A binder for small ribosomal subunit protein uS9 faced a chemically mixed site, with a small greasy patch set among charged and polar side chains. Covering such a patch can favor binding, but the charges around it need partners or access to water.

The target sequence was: MSNVTAVGRRKNATARVILSKGKGQITVNGQAIDRYFDRDVSVMIAMQPLELTETTSQFDIAARCDGGGKSGQAGALRHGIARALNAMDAESYRSALKSAGLLTRDSRMVERKKYGQPGARKRYQFSKR

The starting design, a 91-residue minibinder, was: GLEEILQILRELGEKLVAVREDFEARMGRHLAYVAEQERKRAEEGSENAEEEEEEEKEEEQAIVEVFEIRVAVAMRQALRRIRAVLEADAQ

Predicted structure:
């Protein structure tokens, strides 16, 4: 079975990703991803490329994260997973990953002012009804 | 046939409700977290306030992005299933 490796980065954090065909098991530094990251938003950030490409249950991921804090490591992991997916099958995944900005190491350069500003919170509150 | 398609649409509706509810719960928890961080920075000061606020904004954007991804994926899957029913009926 061939593995794909990629490196993701966010601020001072680095994530080294090994992606292989599997059943959706993700480990970070030897721990399950939801045990390694204590905030559920960090797990959610890291898994965005898998959700976007509908591949959450098709691959196993073993990652090593170092540097920065856990928030930065979640971003680095997201970037590394996106790059690994692109390297494995660019024809299938690159277009979606690129348009979502997930192949860029600093995704904050893709500004979403309508959602990252008070207006986005306003729209959220309409949903709470 | 038609009954299969109607069932697919019903399941899509249930999925979209679940996706919306998950978004509301996550955004609510995130906004509560941000409010607590703002209170701490106001009372105790923070040498990293600008970086912390930026991370909080990035996290909020990520919650919105996942919601958008899940809606789009749910729609794509339902259309794929409907197409399969129509192709089978044409056999």
């Amino acid at each position: 079975m061939s593995n794909v490796t990629a490196v993701g980065r966010r601020k001072n954090a680095t994530a080294r990703v090994i992606l292989s065909k599997g059943k959706g098991q993700i480990t970070v530094n030897g721990q399950a991803i939801d045990r390694y990251f204590d905030r559920d938003v960090s797990v959610m950030i890291a898994m965005q490329p898998l959700e976007l490409t509908e591949t959450t249950s098709q691959f196993d991921i073993a990652a090593r994260c170092d540097g920065g804090g856990k928030s930065g490591q979640a971003g680095a992991l997201r970037h590394g997973i996106a790059r690994a997916l692109n390297a494995m099958d660019a024809e299938s995944y690159r277009s979606a990953l690129k348009s979502a900005g997930l192949l860029t190491r600093d995704s904050r350069m893709v500004e979403r002012k309508k959602y990252g500003q008070p207006g986005a919170r306003k729209r959220y509150q309409f949903s709470k009804r | 046939g038609l009954e299969e398609i109607l069932q697919i649409l019903r399941e899509l509706g249930e999925k979209l409700v679940a996706v919306r509810e998950d978004f509301e719960a996550r955004m609510g928890r995130h906004l509560a977290y941000v409010a607590e961080q703002e209170r701490k920075r106001a009372e105790e000061g923070s040498e990293n306030a600008e970086e912390e606020e930026e991370e909080e904004k990035e996290e909020e954007q990520a919650i919105v992005e996942v919601f958008e991804i899940r809606v789009a994926v749910a729609m794509r899957q339902a259309l794929r299933r409907i197409r399969a029913v129509l192709e089978a009926d044409a056999q």

The binder's second helix lay across the target's hydrophobic V41, M44 and I45 and polar Q48. It offered acids to the target's R10, K11 and R39, and arginines to the target's E51 and E54, while the first helix reached the target's D40. All structures and changes in binding described here were computed, and none was checked by experiment. Every mutation was in the binder, and each candidate was compared with the working design, the best one up to that point.

The first candidate combined A25D in the first helix with E54L in the second. A25 had no stable contact, and the binder's E54 only grazed the target's R108. Our model suggested that the pair did not affect recognition of the target, and it was set aside. Neither new residue engaged the target, so both positions seemed peripheral, although the binder's V64 did lose touch with the target's Y115.

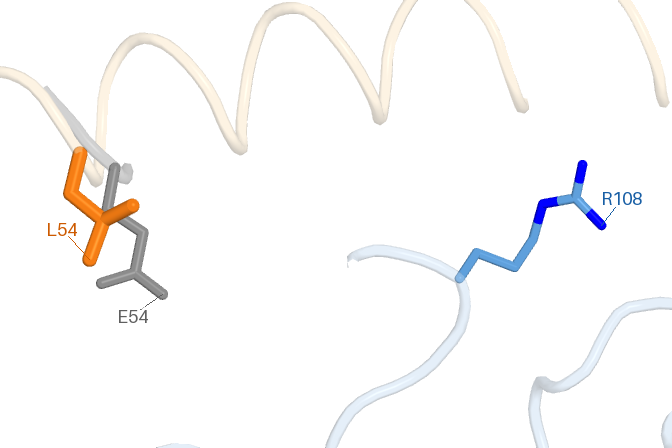
E54L near the target's R108, with the old side chain in gray, the new one in orange and target residues in blue. Only one of the repeated predictions is pictured each time, with dashes for its possible hydrogen bonds; some don't hold up in repeat predictions, and the text doesn't count them.

Next came E59Q and R83I, both in the second helix. E59 had formed a salt bridge with the target's R39 and rested against V41, while R83 had no lasting contact. With these in place, the binder was predicted to outbind the starting design, and this became the working design. The binder settled differently, with Q59 hydrogen-bonding to R39 and still touching V41, and I83 away from the target. A neutral amide apparently sufficed here, but neither mutation could be credited alone.

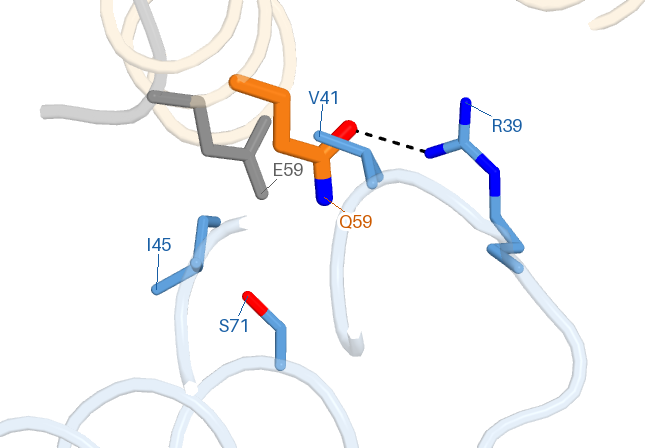
E59Q among the target's R39, V41, I45 and S71.

Q59E then restored the acid facing the target's R39 and V41, alongside E60A at a neighbor with no stable contact. In the predictions, this variant looked neither better nor worse than the working design, which stayed. E59 regained its salt bridge and A60 remained unengaged, suggesting that either acid or amide could serve R39.

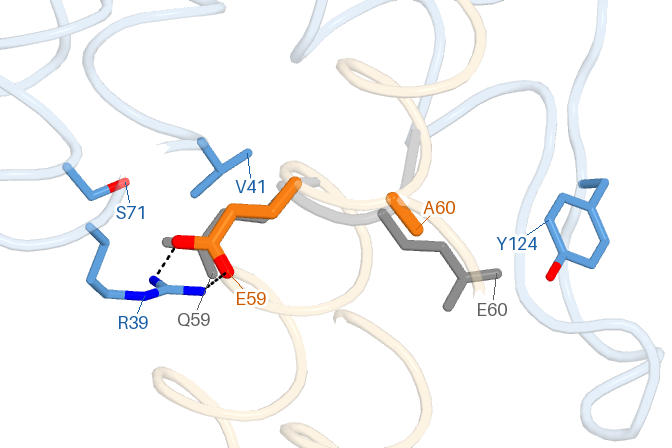
Q59E and E60A with the target's R39, V41, S71 and Y124.

E68Q and Q77R followed in the second helix. E68 had no regular partner in the working design, and Q77 lay against the target's E54 and hydrogen-bonded to it. These mutations were predicted to weaken binding and were dropped. R77 made a salt bridge with that glutamate, while Q68 stayed free. Another arginine beside the binder's R76 and R80 may have concentrated too much positive charge, though E68Q could also have contributed.

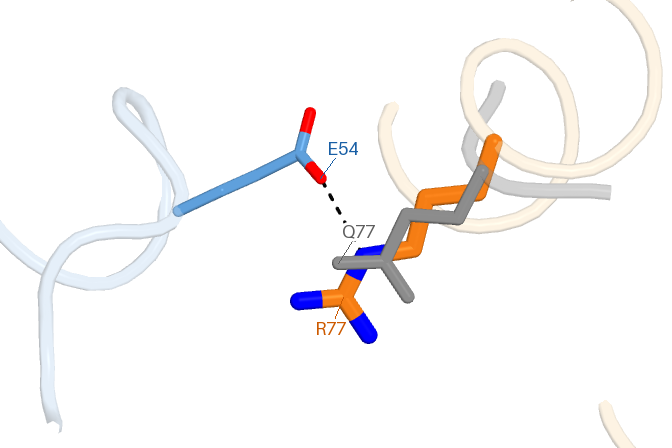
Q77R beside the target's E54.

In the first helix, R26H and Y33T replaced an arginine that paired with the target's D40 and touched M44, and a tyrosine that leaned on the target's R39. Applied to this binder, they yielded a looser predicted complex and were not kept. H26 still touched M44 but offered D40 only a hydrogen bond, and T33 no longer reached R39. Losing the charge pair, the aromatic cover or both probably mattered.

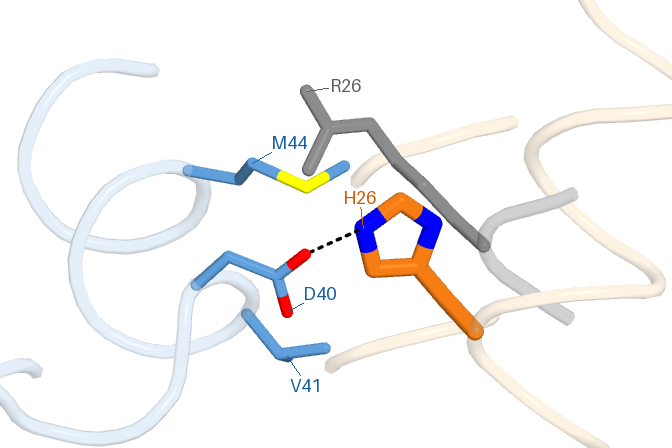
R26H with the target's D40, V41 and M44.

R29T changed the other arginine paired with the target's D40, and L31R changed a first-helix residue with no lasting contact. Our model suggested that recognition was unaffected, so the working design stood. Neither new residue engaged the target, and the binder's R26 also let go of D40. A new salt bridge from the binder's E58 to the target's R108 may have compensated.

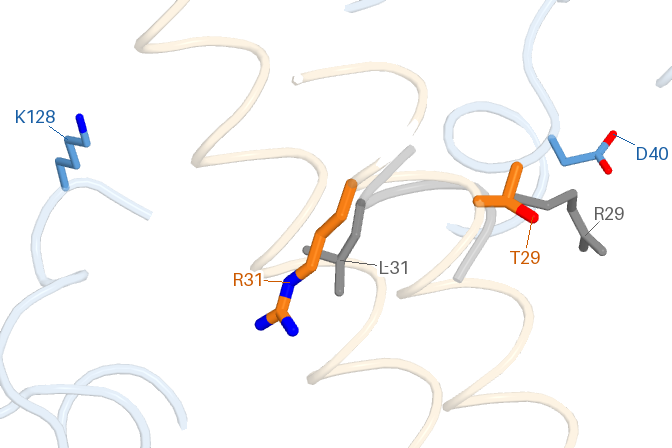
L31R and R29T with the target's D40 and K128.

I63L and V66L addressed the greasy patch, where I63 touched the target's V41 and M44, and V66 touched M44 and Q48. With both in place, the binder appeared to match the working design in predicted binding, and they were left behind. L63 kept only V41, while L66 met M44 and the target's E51. The leucines seemed to redistribute the packing without improving it.

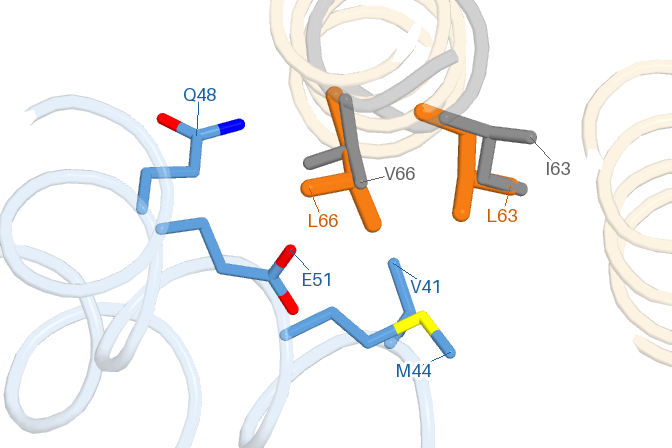
V66L and I63L against the target's V41, M44, Q48 and E51.

The next candidate joined L31E, at that unengaged first-helix position, to E65D, at a second-helix residue resting on the target's M109. This variant looked like a better binder in the predictions and became the working design. In the adjusted complex, E31 formed a salt bridge with the target's R121 and D65 just brushed Q48, while the binder's H30 lost a hydrogen bond to R39. The new charge pair was a plausible explanation, but its effect was not isolated.

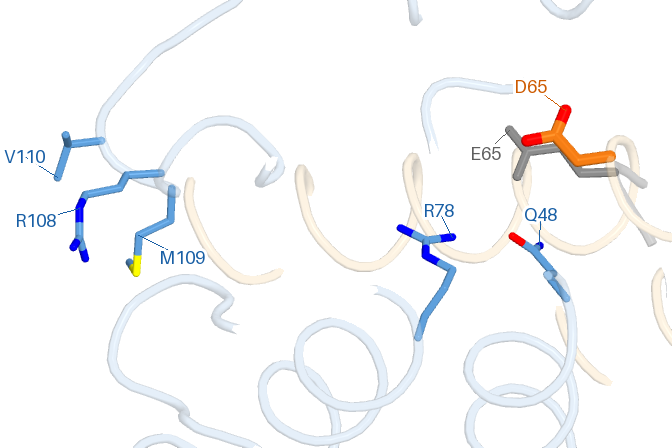
E65D near the target's Q48, R78, R108, M109 and V110.

E50N and E60Y altered second-helix glutamates, of which E50 was free and E60 now lay against the target's R121. They were predicted to leave binding as it was and were not adopted. N50 stayed free, and Y60 met the target's Y124. The aromatic ring seemed merely to exchange one contact for another.

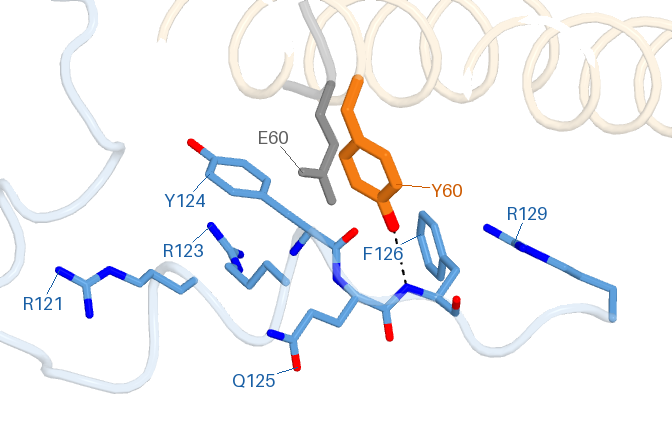
E60Y near the target's R121, R123, Y124, Q125, F126 and R129.

E60P changed the same neighbor of R121, together with A62K at an alanine nestled against the target's I45. Applied to this binder, they yielded far weaker predicted binding and were discarded. No reliable bound arrangement emerged, so new contacts could not be read. Proline may have disrupted the second helix, or the long, charged lysine may not have fitted where a methyl group had.

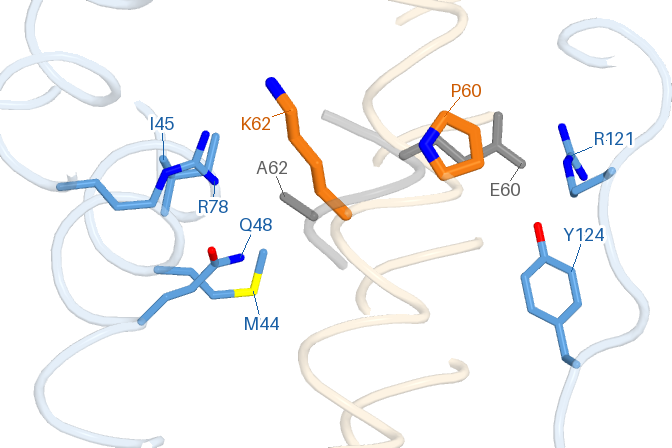
A62K and E60P overlaid on the earlier design's pose, with the target's M44, I45, Q48, R78, R121 and Y124.

E58D shortened the acid paired with the target's R10, and V66I enlarged the residue touching M44 and Q48. Our model suggested that they hindered recognition, and the working design stayed. D58 kept its salt bridge, and I66 added the target's E51 to its neighbors, so their contacts did not explain the decline. The binder did move, separating its F23 from the target's Y124.

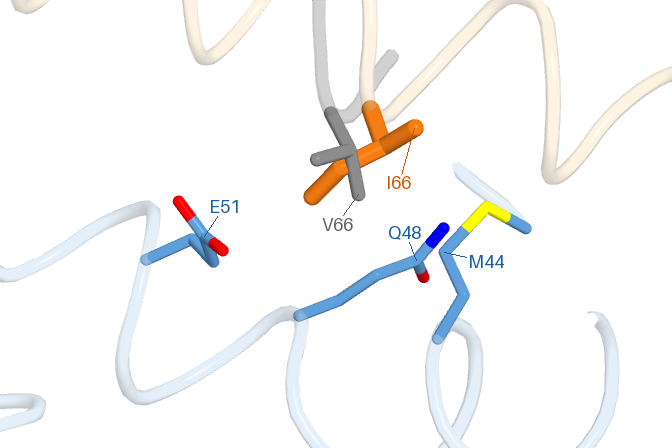
V66I against the target's M44, Q48 and E51.

Further along the list came E55L and R70N, in the second helix. E55 had lightly touched the target's K11 and S71, and R70 had formed a salt bridge with the target's E51. With these in place, the binder was predicted to underperform the working design by a wide margin, and they were rejected. L55 only skimmed K11, N70 scarcely reached the glutamate, and the binder's I69 lost that same partner. Removing complementary charges was the likely cost, with R70 the clearer suspect.

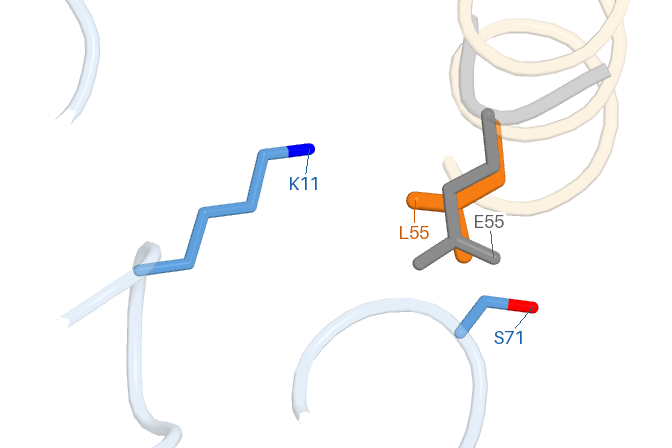
E55L beside the target's K11 and S71.

R20I and F23K replaced first-helix residues lying against the target's F126 and Y124, respectively. The variant looked like a much worse binder in the predictions and was dropped. It could not be placed on the target with confidence. Lysine may have been unwelcome near the target's basic tail, or R20 may have been needed, but this remained conjecture.

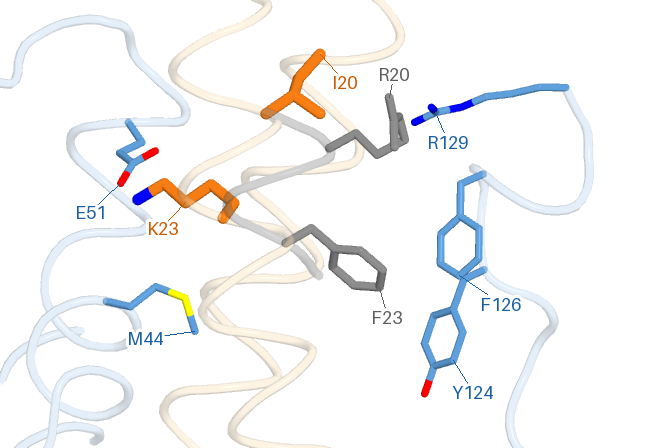
R20I and F23K overlaid on the earlier design's pose, with the target's M44, E51, Y124, F126 and R129.

E24D shortened a first-helix residue touching the target's F126. Its companion, R76F, replaced a second-helix arginine that bonded to the target's E54 and the backbone of L52. Together they were predicted to leave binding unchanged and were not kept. Neither new residue held a contact. R76 seemed dispensable, perhaps because the binder's Q77 and R80 remained available to that glutamate.

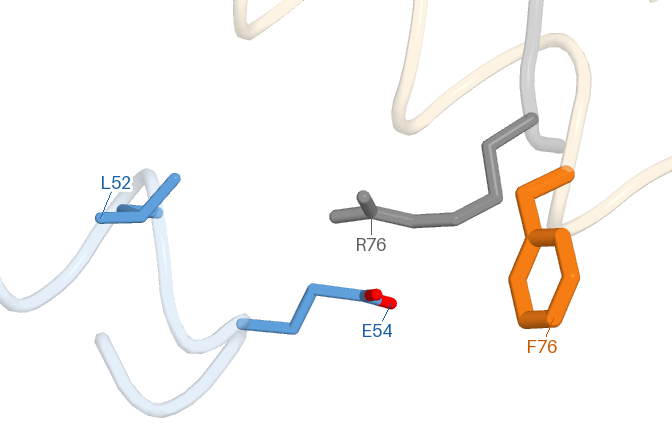
R76F near the target's L52 and E54.

E50Q and E60K revisited the free glutamate and the one beside the target's R121. Applied to this binder, they yielded predicted binding equivalent to the working design's, which was retained. Neither new side chain engaged the target. Since position 60 had accepted alanine, tyrosine and lysine, it probably had little need for a particular side chain, provided the helix stayed intact.

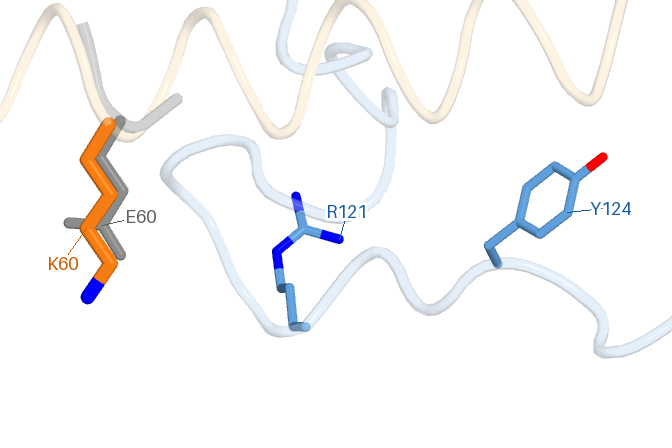
E60K near the target's R121 and Y124.

E31N removed the acid paired with the target's R121, while E51D shortened a second-helix residue that grazed the target's K11. Our model suggested no effect on recognition, so neither was carried forward. N31 only brushed the target's S127, and D51 made no lasting contact. This weakened the case that the R121 salt bridge had driven the earlier gain.

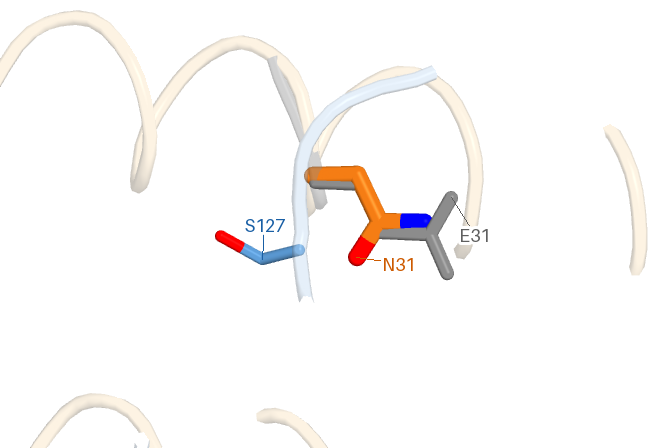
E31N near the target's S127, with the old binder overlaid on the new pose.

F23Q and V66T put polar groups in place of the phenylalanine on the target's Y124 and the valine on M44 and Q48. With both in place, the binder was predicted to outbind the working design and replaced it. Q23 was unengaged, but T66 kept M44 and hydrogen-bonded to Q48, and the binder's H30 regained R39. Threonine is shaped like valine but carries a hydroxyl, which plausibly suited this boundary between greasy and polar surface.

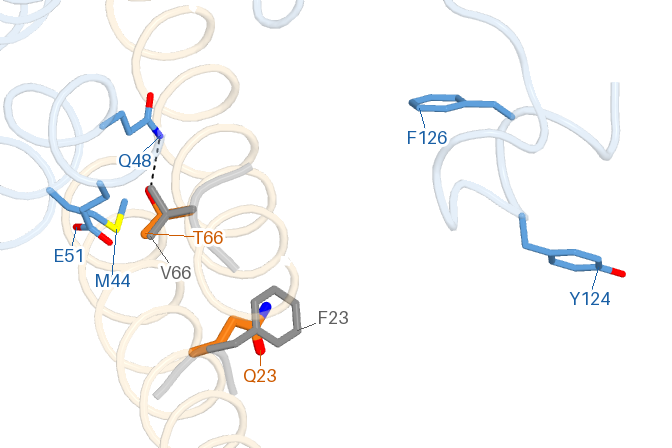
V66T and F23Q with the target's M44, Q48, E51, Y124 and F126.

H30L then replaced that first-helix partner of the target's R39, and R80H replaced a second-helix arginine paired with the target's E54. The variant looked neither better nor worse in the predictions, and the working design stayed. L30 just skimmed R39, and H80 lost contact. Other binder residues serving the same target side chains may have cushioned both losses.

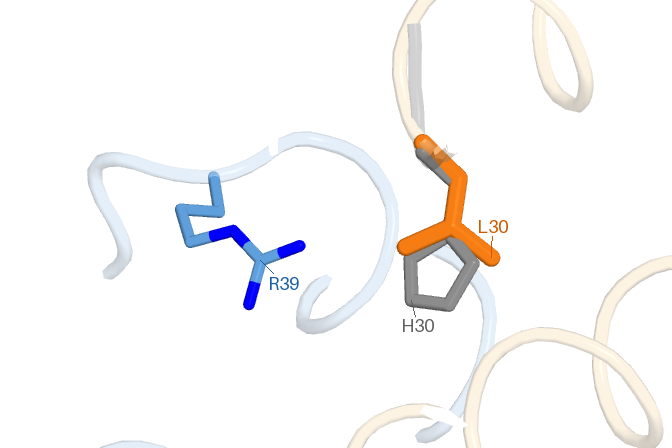
H30L beside the target's R39.

Q23F and D65E restored the original residues where Q23 was free and D65 lightly touched the target's Q48. They were predicted to leave binding as it was and were not adopted. F23 found no stable partner, while E65 formed a salt bridge with the target's R78. That the advantage survived these reversions pointed toward T66, although it was never tested alone.

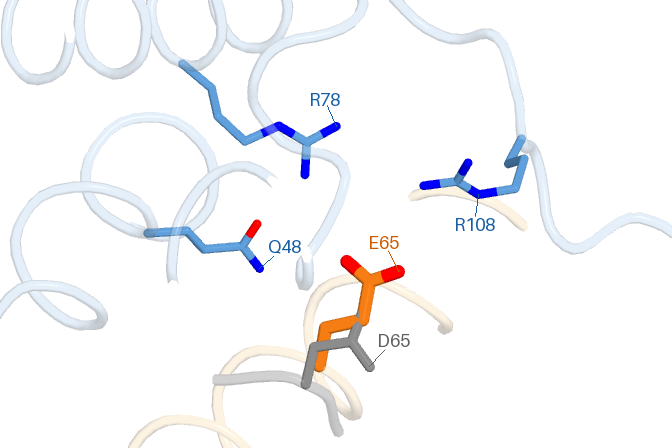
D65E near the target's Q48, R78 and R108.

The best design overall therefore carried F23Q, L31E, E59Q, E65D, V66T and R83I. It was predicted to bind far better than the starting design, with a confidently modelled interface.

Its sequence was: GLEEILQILRELGEKLVAVREDQEARMGRHEAYVAEQERKRAEEGSENAEEEEEEEKEQEQAIVDTFEIRVAVAMRQALRRIIAVLEADAQ

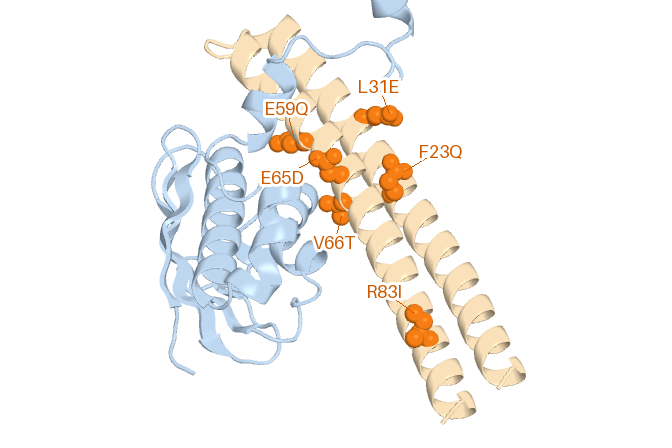
The final complex, with the target in pale blue, the binder in pale orange and side chains that differ from the start as orange spheres.

At the center of this site, the predictions favored compact side chains: the binder's A62 against the target's I45, I63 over V41 and M44, and T66 touching M44 while hydrogen-bonding to Q48. The binder's hydrophobic I69 extended the packing to the target's L52.

Around that core, they favored matching polar groups. The binder's E51, E55 and E58 faced the target's K11 and R10, while Q59 and Y33 met R39. The binder's R26 and R29 served the target's D40, and R70 and Q77 served the target's E51 and E54, respectively. The outer arginines, R76 and R80, each appeared replaceable.

Because mutations came in pairs, the warnings applied to combinations. The predictions most strongly disfavored a helical proline at 60 with lysine at 62, loss of the charges at 55 and 70, and isoleucine at 20 with lysine at 23. They also disfavored shortening both 26 and 33, and the pairs containing R77 or I66, where an added salt bridge or extra packing came with weaker predicted binding.